# Tuning a nanobody against a methionine sulfoxide reductase

Our target was peptide-methionine (S)-S-oxide reductase from Flavobacterium, an enzyme that repairs oxidized methionine.

Here is its sequence, which may be one domain of the protein: MDTTIKKAGFGGGCHWCTEAVFASLKGVVSVAQGWIAGSGENDSFSEGVVIEYDTQTINLQTLIAVHLYTHSATSLHSMRGKYRSAIYTFNDEDIALGESAIAELQNNFEDAIITKVLPFSEFTLSKEEQLNYYYSDTQRPFCETYINPKLRVILKQFADVADDAKLQHLKSMRYI

We started from this nanobody: EVQLVESGGGLVQAGGSLRLSCVASGIDIEDDALAWYRQPPGNERDWVATIRDEFIVYADSVKGRFTVSRDNAKNTLYLQMNSLEPEDTATYYCWDEIRNIWGQGTLVTVSS

Folding the sequences together gives this model.
């Protein structure tokens, strides 16, 4: 039985936060944290991640849903140059799949989703000391204030793909 | 080569204000998490605040009274301290979280 590993890129918030979100999902095999670019008017580098995922465990539509629920996917705030809201695709079939997934999810958002589906162009890895920020010390104040709420969304709304072993420290808390 | 230097400490009466500065050299603070800690006399260092870009977190004991900001062009982190209380008496340190680099500290004394 073949195991199919695919790539996808995601941006829309601080790449420490995005790294933690995808590192907390079953079927996400690797998360590279760094700076990512699309093409054309989106060819500048923006904070993001490139992931590898096992399509037998988790699909692109679920990854997109997790992304949309864990960053401000309807906000055109002034920092969008640094935090471009996007899904970066590594093949043409994923463009159509990504656009369809966003369209289906629009019903769940009161405002228009501004997240773009962009062909991947280039990626630069963060410096070694910045990698694995959340899981190197989950008790940092930044982690508690800005990352843990996103991971609680995973536990609450995406329990079937949550990596329970990695999220054990949040599950020992009383319900929220 | 890499250095964090705090300044602006001193003696102030309760209810007063002070502004601390932390000047960084040998590193670019723009994309890092920076923090203020304080060490009251005879006690351990306590976390005060952390900043990364527009994301700021304060300890409950200082929330509403202290404000963190930074000036990337000057590579400088600031701590504006208002409504100071004697319990705020401490040596204040700036810390680069990613590189685990501390400044030398600046003493703040708040008299009653």
């Amino acid at each position: 039985m073949d195991t199919t590993i695919k790539k996808a890129g995601f941006g829309g918030g601080c790449h420490w936060c995005t790294e933690a979100v995808f590192a907390s999902l079953k079927g996400v095999v690797s998360v590279a944290q760094g700076w990512i670019a699309g093409s054309g008017e989106n060819d500048s580098f923006s904070e993001g991640v490139v992931i590898e995922y096992d399509t037998q465990t988790i699909n692109l539509q679920t990854l997109i849903a997790v992304h949309l629920y864990t960053h401000s996917a309807t906000s055109l705030h002034s920092m969008r140059g640094k935090y471009r809201s996007a899904i970066y695709t590594f093949n043409d079939e994923d463009i159509a799949l990504g656009e369809s997934a966003i369209a289906e999810l629009q019903n769940n958002f009161e405002d228009a989703i501004i997240t773009k589906v962009l062909p991947f162009s280039e990626f630069t890895l963060s410096k070694e000391e910045q990698l694995n920020y959340y899981y190197s010390d989950t008790q940092r104040p930044f982690c508690e204030t800005y990352i843990n709420p996103k991971l609680r969304v995973i536990l609450k709304q995406f329990a079937d793909v949550a990596d329970d072993a990695k999220l054990q420290h949040l599950k020992s808390m009383r319900y929220i | 080569e890499v250095q964090l230097v705090e300044s602006g400490g001193g003696l102030v009466q309760a209810g007063g204000s002070l502004r601390l500065s932390c000047v960084a050299s040998g590193i670019d603070i723009e994309d890092d998490a920076l923090a203020w800690y304080r060490q009251p006399p005879g006690n351990e260092r306590d976390w005060v605040a952390t900043i990364r870009d527009e994301f700021i977190v304060y300890a409950d004991s200082v929330k509403g009274r202290f404000t963190v900001s930074r000036d990337n062009a000057k590579n400088t982190l600031y701590l504006q301290m208002n409504s100071l209380e004697p319990e705020d008496t401490a040596t204040y340190y700036c810390w680069d979280e990613i590189r685990n680099i501390w400044g030398q500290g600046t003493l703040v004394t708040v008299s009653s």

Numbering runs sequentially along each chain and follows no antibody scheme. The target's site combined aromatic residues, including W16, Y83, Y133, F142 and Y146, with charged ones such as E47, K82, E129 and R140. Every structure and binding effect here was estimated by computation and would have to be checked in the laboratory.

Each variant was built from, and compared with, the best design so far, which we will call the reference. All mutations were in the binder.

1. R52K in CDR2 and E97Q in CDR3 made predicted binding far weaker. R52 had rested against target C14, W16 and F142 and formed a salt bridge with target E47, while E97 had hydrogen-bonded to target Y133. The variant could not be placed reliably, so we could not tell which of these conservative-looking swaps mattered.

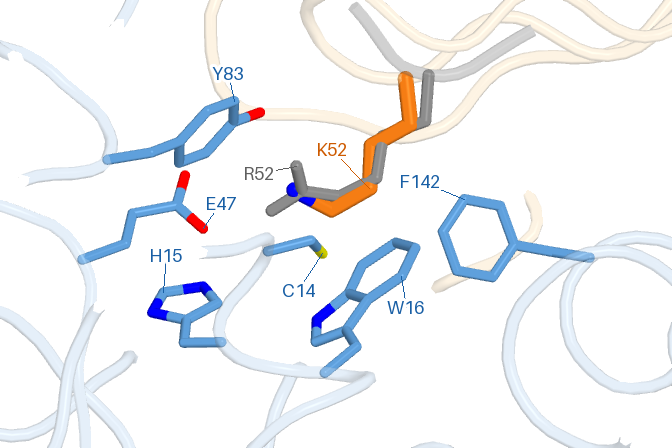
R52K near target C14, W16, E47 and F142, with the old side chain gray, the new one orange and target residues blue. Throughout, dashed lines are the polar contacts of just the one model drawn; some don't hold up in repeat predictions, and the text doesn't count them.

2. D31L in CDR1 and V57D in CDR2 were predicted to destabilize the complex greatly. D31 had only grazed target Q130, whereas V57 had sat against target P141, T145 and Y146. No dependable pose emerged, but putting a charge on that largely nonpolar patch was a plausible cause.

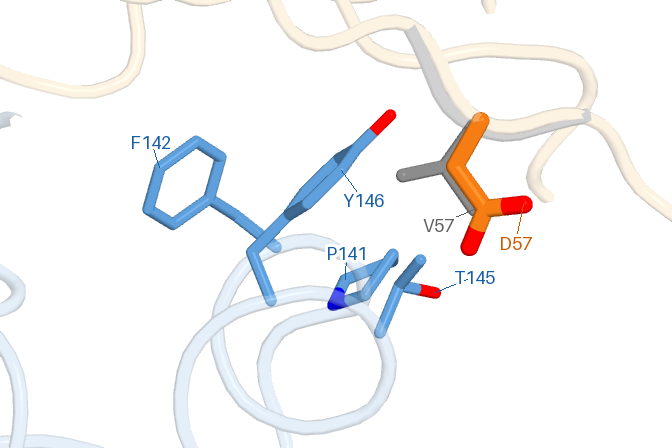
V57D laid onto the reference pose, beside target P141, T145 and Y146.

3. With R52S and E54P, both in CDR2, the variant was far inferior by the score. Serine lacked the bulk that R52 had presented to target W16 and F142, and proline might have distorted the loop where E54 met target M79. Without a trustworthy pose, both ideas remained inferences.

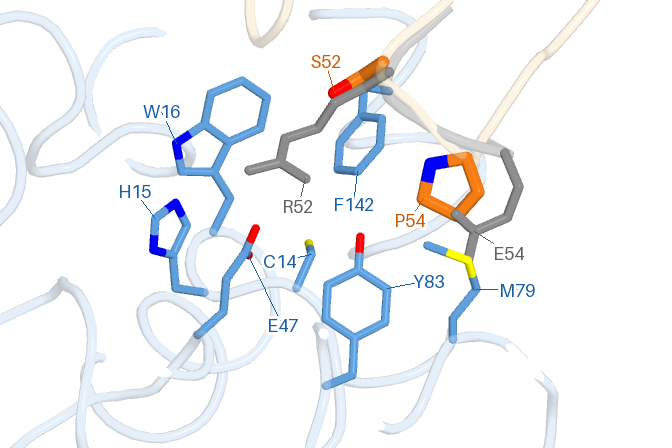
R52S and E54P near target W16, E47, M79 and F142.

4. R52L and V57I left predicted binding about the same. Leucine gave up the salt bridge but still touched target W16 and F142, and I57 lay against target F142, T145 and Y146. Binder E54 gained a hydrogen bond to target Y83, while binder I56 lost its backbone bond to target Y146. The salt bridge thus appeared dispensable in this setting. The starting design remained the reference.

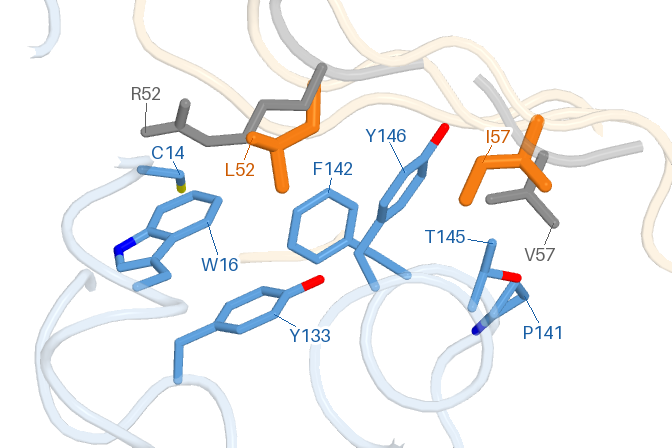
R52L and V57I among target W16, F142, T145 and Y146.

5. After I56M in CDR2 and I98Y in CDR3, predicted binding was much weaker. I56 had engaged target Y146 through its backbone, and I98 had nestled against target W16, E129 and Y133. A rigid ring may have fitted poorly there, although the model offered no reliable arrangement to inspect.

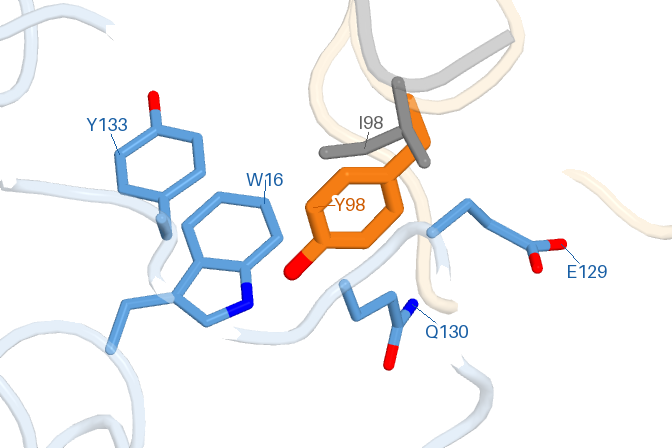
I98Y laid onto the reference pose, near target W16, E129 and Y133.

6. R52P with I56L was predicted to destabilize the complex severely, and the binder's placement became uncertain. Proline restricts the backbone and has little reach, so it may have unsettled CDR2 as well as abandoning arginine's contacts around target W16.

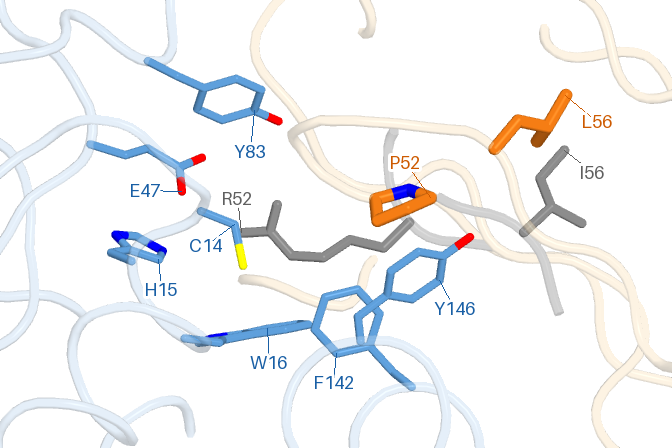
R52P and I56L beside target W16, E47, F142 and Y146.

7. A33M in CDR1 and I56T made predicted binding stronger. Alanine had reached only target W16, but methionine extended to target Y133 and F142 too, and T56 kept the backbone bond to target Y146. Binder R52 left target F142 and gained a hydrogen bond to target Y83. Filling space among aromatic rings was a likely explanation, though neither mutation was tested alone. Both entered the reference.

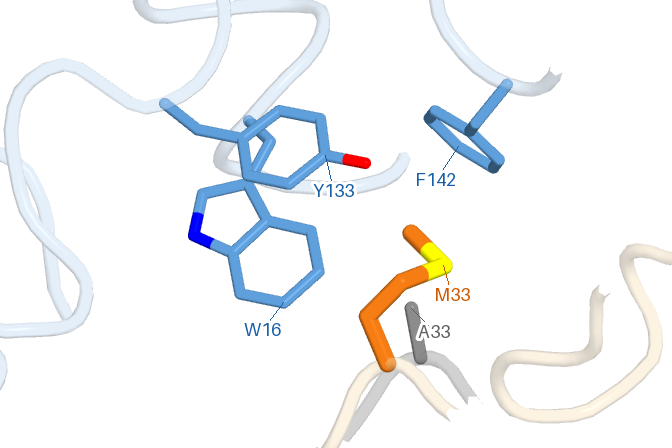
A33M with target W16, Y133 and F142.

8. I29L and D32Y, both in CDR1, gave a variant that was superior by the score. Position 29 made no lasting target contact before or after. D32 had none in this reference either, whereas tyrosine hydrogen-bonded to target E129 and leaned on target Q130. Binder D31 also gained a backbone bond to that glutamine. A long, neutral hydrogen-bond donor plausibly suited the acidic neighbor, and the pair was carried forward.

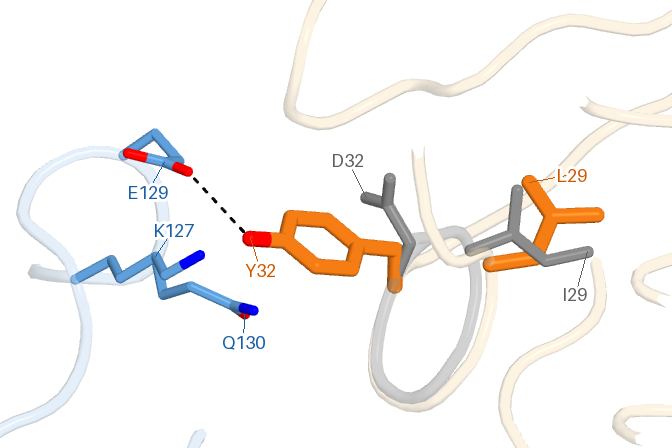
D32Y and I29L, shown with target K127, E129 and Q130.

9. D53G in CDR2 and R99K in CDR3 left predicted binding far weaker. D53 had formed a salt bridge with target K82 and a hydrogen bond with target Y83, and glycine replaced neither. Binder D31 lost its own bridge to that lysine. K99 gained one with target E129, but this apparently could not offset the vacated patch or a floppier loop.

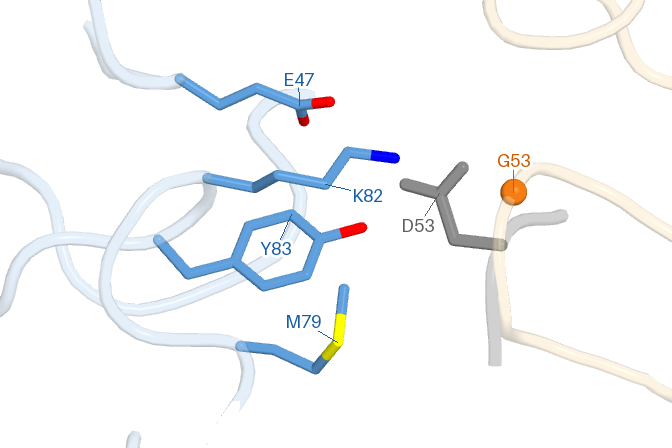
D53G near target E47, M79, K82 and Y83.

10. The combination of T56L and E97Y was far inferior by the score. In the reference, T56 bonded to target Y146 through its backbone, while E97 hydrogen-bonded to target Y133 and paired with target R140. No convincing pose was found. Both variants that removed this acid had fared badly, suggesting that it mattered, though each carried another mutation.

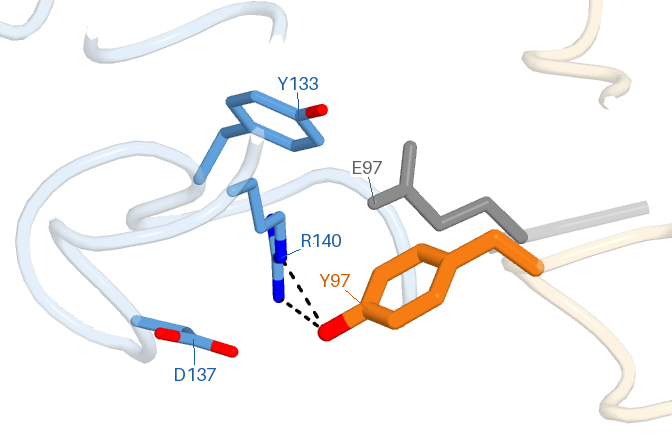
E97Y beside target Y133, D137 and R140.

11. T56Y and I98R were predicted to destabilize the complex. Y56 preserved the backbone bond. R98 kept isoleucine's partners and added hydrogen bonds to target S136 and the backbone of target E129 and L131. However, it also brought a positive charge near target R140, and that repulsion, with the cost of shedding water, may have outweighed the new bonds.

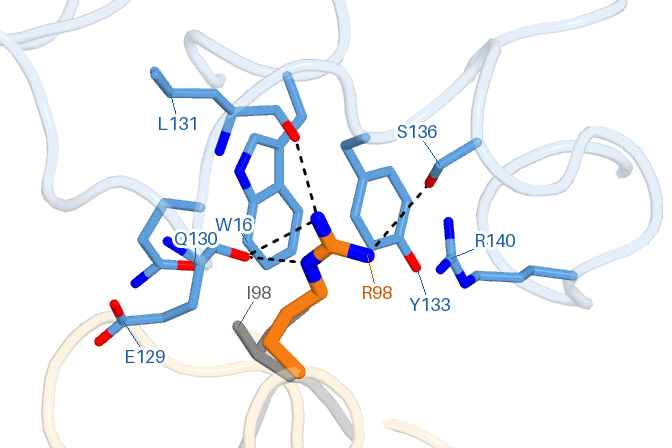
I98R among target W16, E129, L131, Y133, S136 and R140.

12. With D31F and Y32D, predicted binding was much weaker. F31 still touched target W35 but could not form the salt bridge to target K82. D32 lost tyrosine's contacts with target E129 and Q130. Either loss could have contributed.

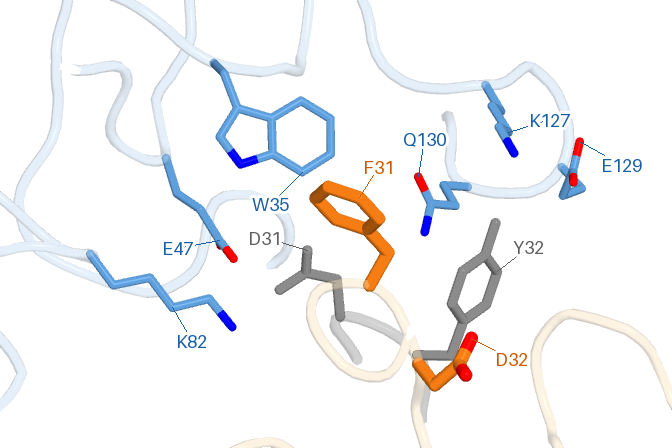
D31F and Y32D near target W35, K82, E129 and Q130.

13. F55D in CDR2 and I98T were about level with the reference by the score, and were not kept. D55 lost contact with target Y83 but stayed against target F142 and Y146, while T98 exchanged target Y133 for Q130. Binder M33 picked up contact with target Y133, perhaps compensating, but the contacts did not fully explain this tolerance of polar residues.

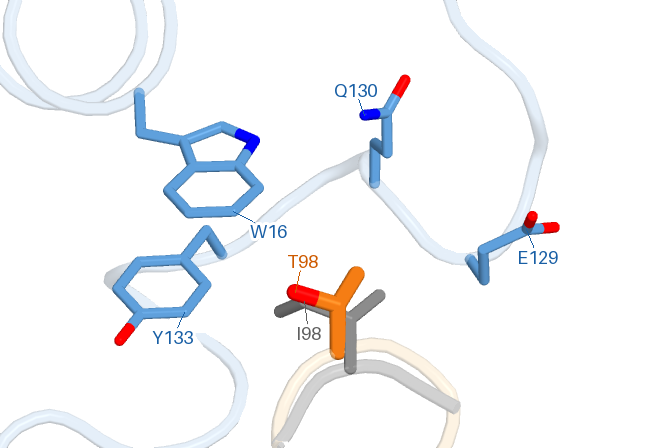
I98T with target W16, E129, Q130 and Y133.

14. Y32G and E54S made predicted binding weaker. Glycine lost the contacts with target E129 and Q130 and merely brushed target W16, while serine no longer reached target M79. Binder R52 also lost a hydrogen bond to target H15. The smaller residues seemed to leave useful surface uncovered.

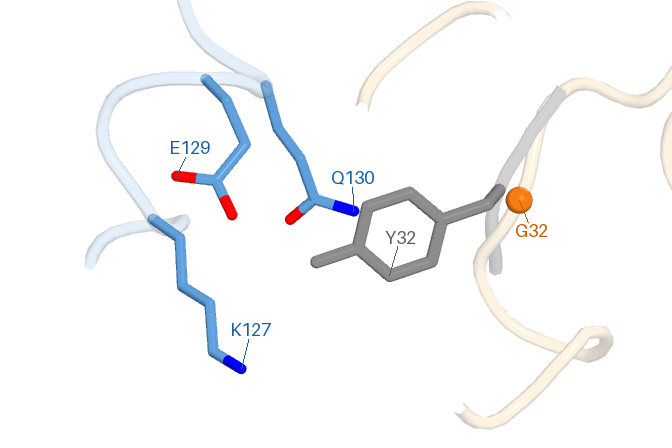
Y32G near target K127, E129 and Q130.

15. M33R and D53E were predicted to destabilize the complex markedly, with no reliable pose. M33 had lain against target W16 and F142, where a charged side chain was probably costly to bury. D53E kept its charge, but the extra length could have disturbed the fit with target K82 and Y83.

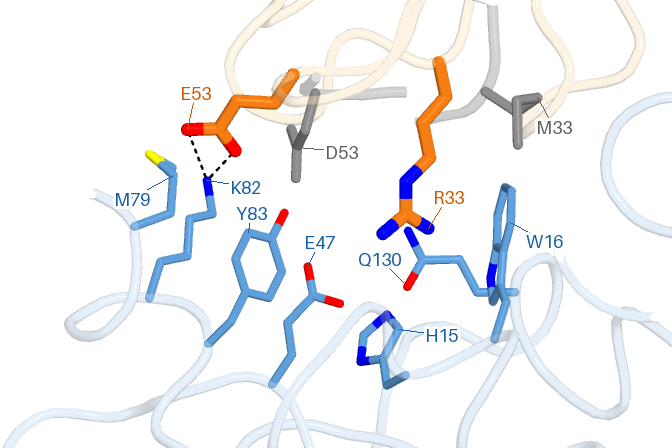
M33R and D53E beside target W16, E47, K82 and Y83.

16. D53L and F55M were predicted to stabilize the complex. Leucine surrendered the salt bridge but removed a negative charge near target E47 and settled against target M79, K82 and Y83. M55 touched target C14, F142 and Y146. Meanwhile, binder E30 paired with target K82, and binder E54 hydrogen-bonded to target Y83. Neighbors appeared to take over the polar duties as packing improved, and both mutations joined the reference.

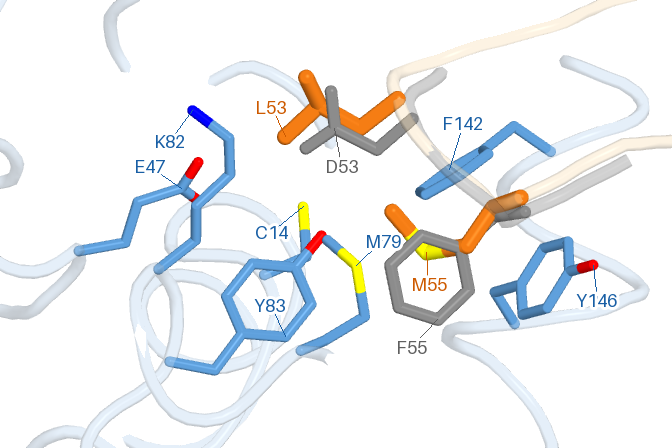
D53L and F55M among target C14, M79, K82, Y83, F142 and Y146.

That variant was the best overall. Carrying I29L, D32Y, A33M, D53L, F55M and I56T, it was far superior to the start by the score, and its interface was modelled with confidence.

Here is its sequence: EVQLVESGGGLVQAGGSLRLSCVASGIDLEDYMLAWYRQPPGNERDWVATIRLEMTVYADSVKGRFTVSRDNAKNTLYLQMNSLEPEDTATYYCWDEIRNIWGQGTLVTVSS

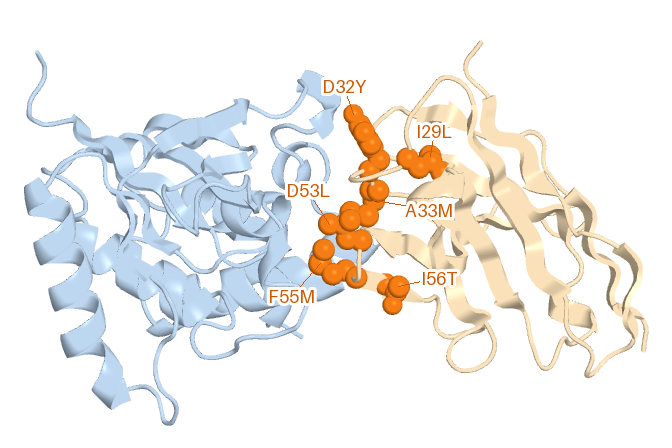
The whole final complex, with the target pale blue, the binder pale orange and side chains that differ from the start as orange spheres.

So what did this target want? The predictions favored covering its aromatic surface with binder M33, M55, V57 and I98, and its M79, K82 and Y83 patch with leucine at 53. Binder position 52 did best with a side chain able to lie against target W16, either arginine or, alongside V57I, leucine. Around that core they favored matched polar partners: binder Y32 for target E129, binder E97 for target Y133 and R140, binder E54 for target Y83, and an acid within reach of target K82. Binder position 56 contributed through its backbone.

The predictions disfavored variants with glycine at binder position 32 or 53, proline in CDR2, lysine or serine at 52, aspartate at 57, arginine at 33 or 98, tyrosine at 98, or no acid at 97. Because mutations always came in pairs, each of these preferences remained an inference.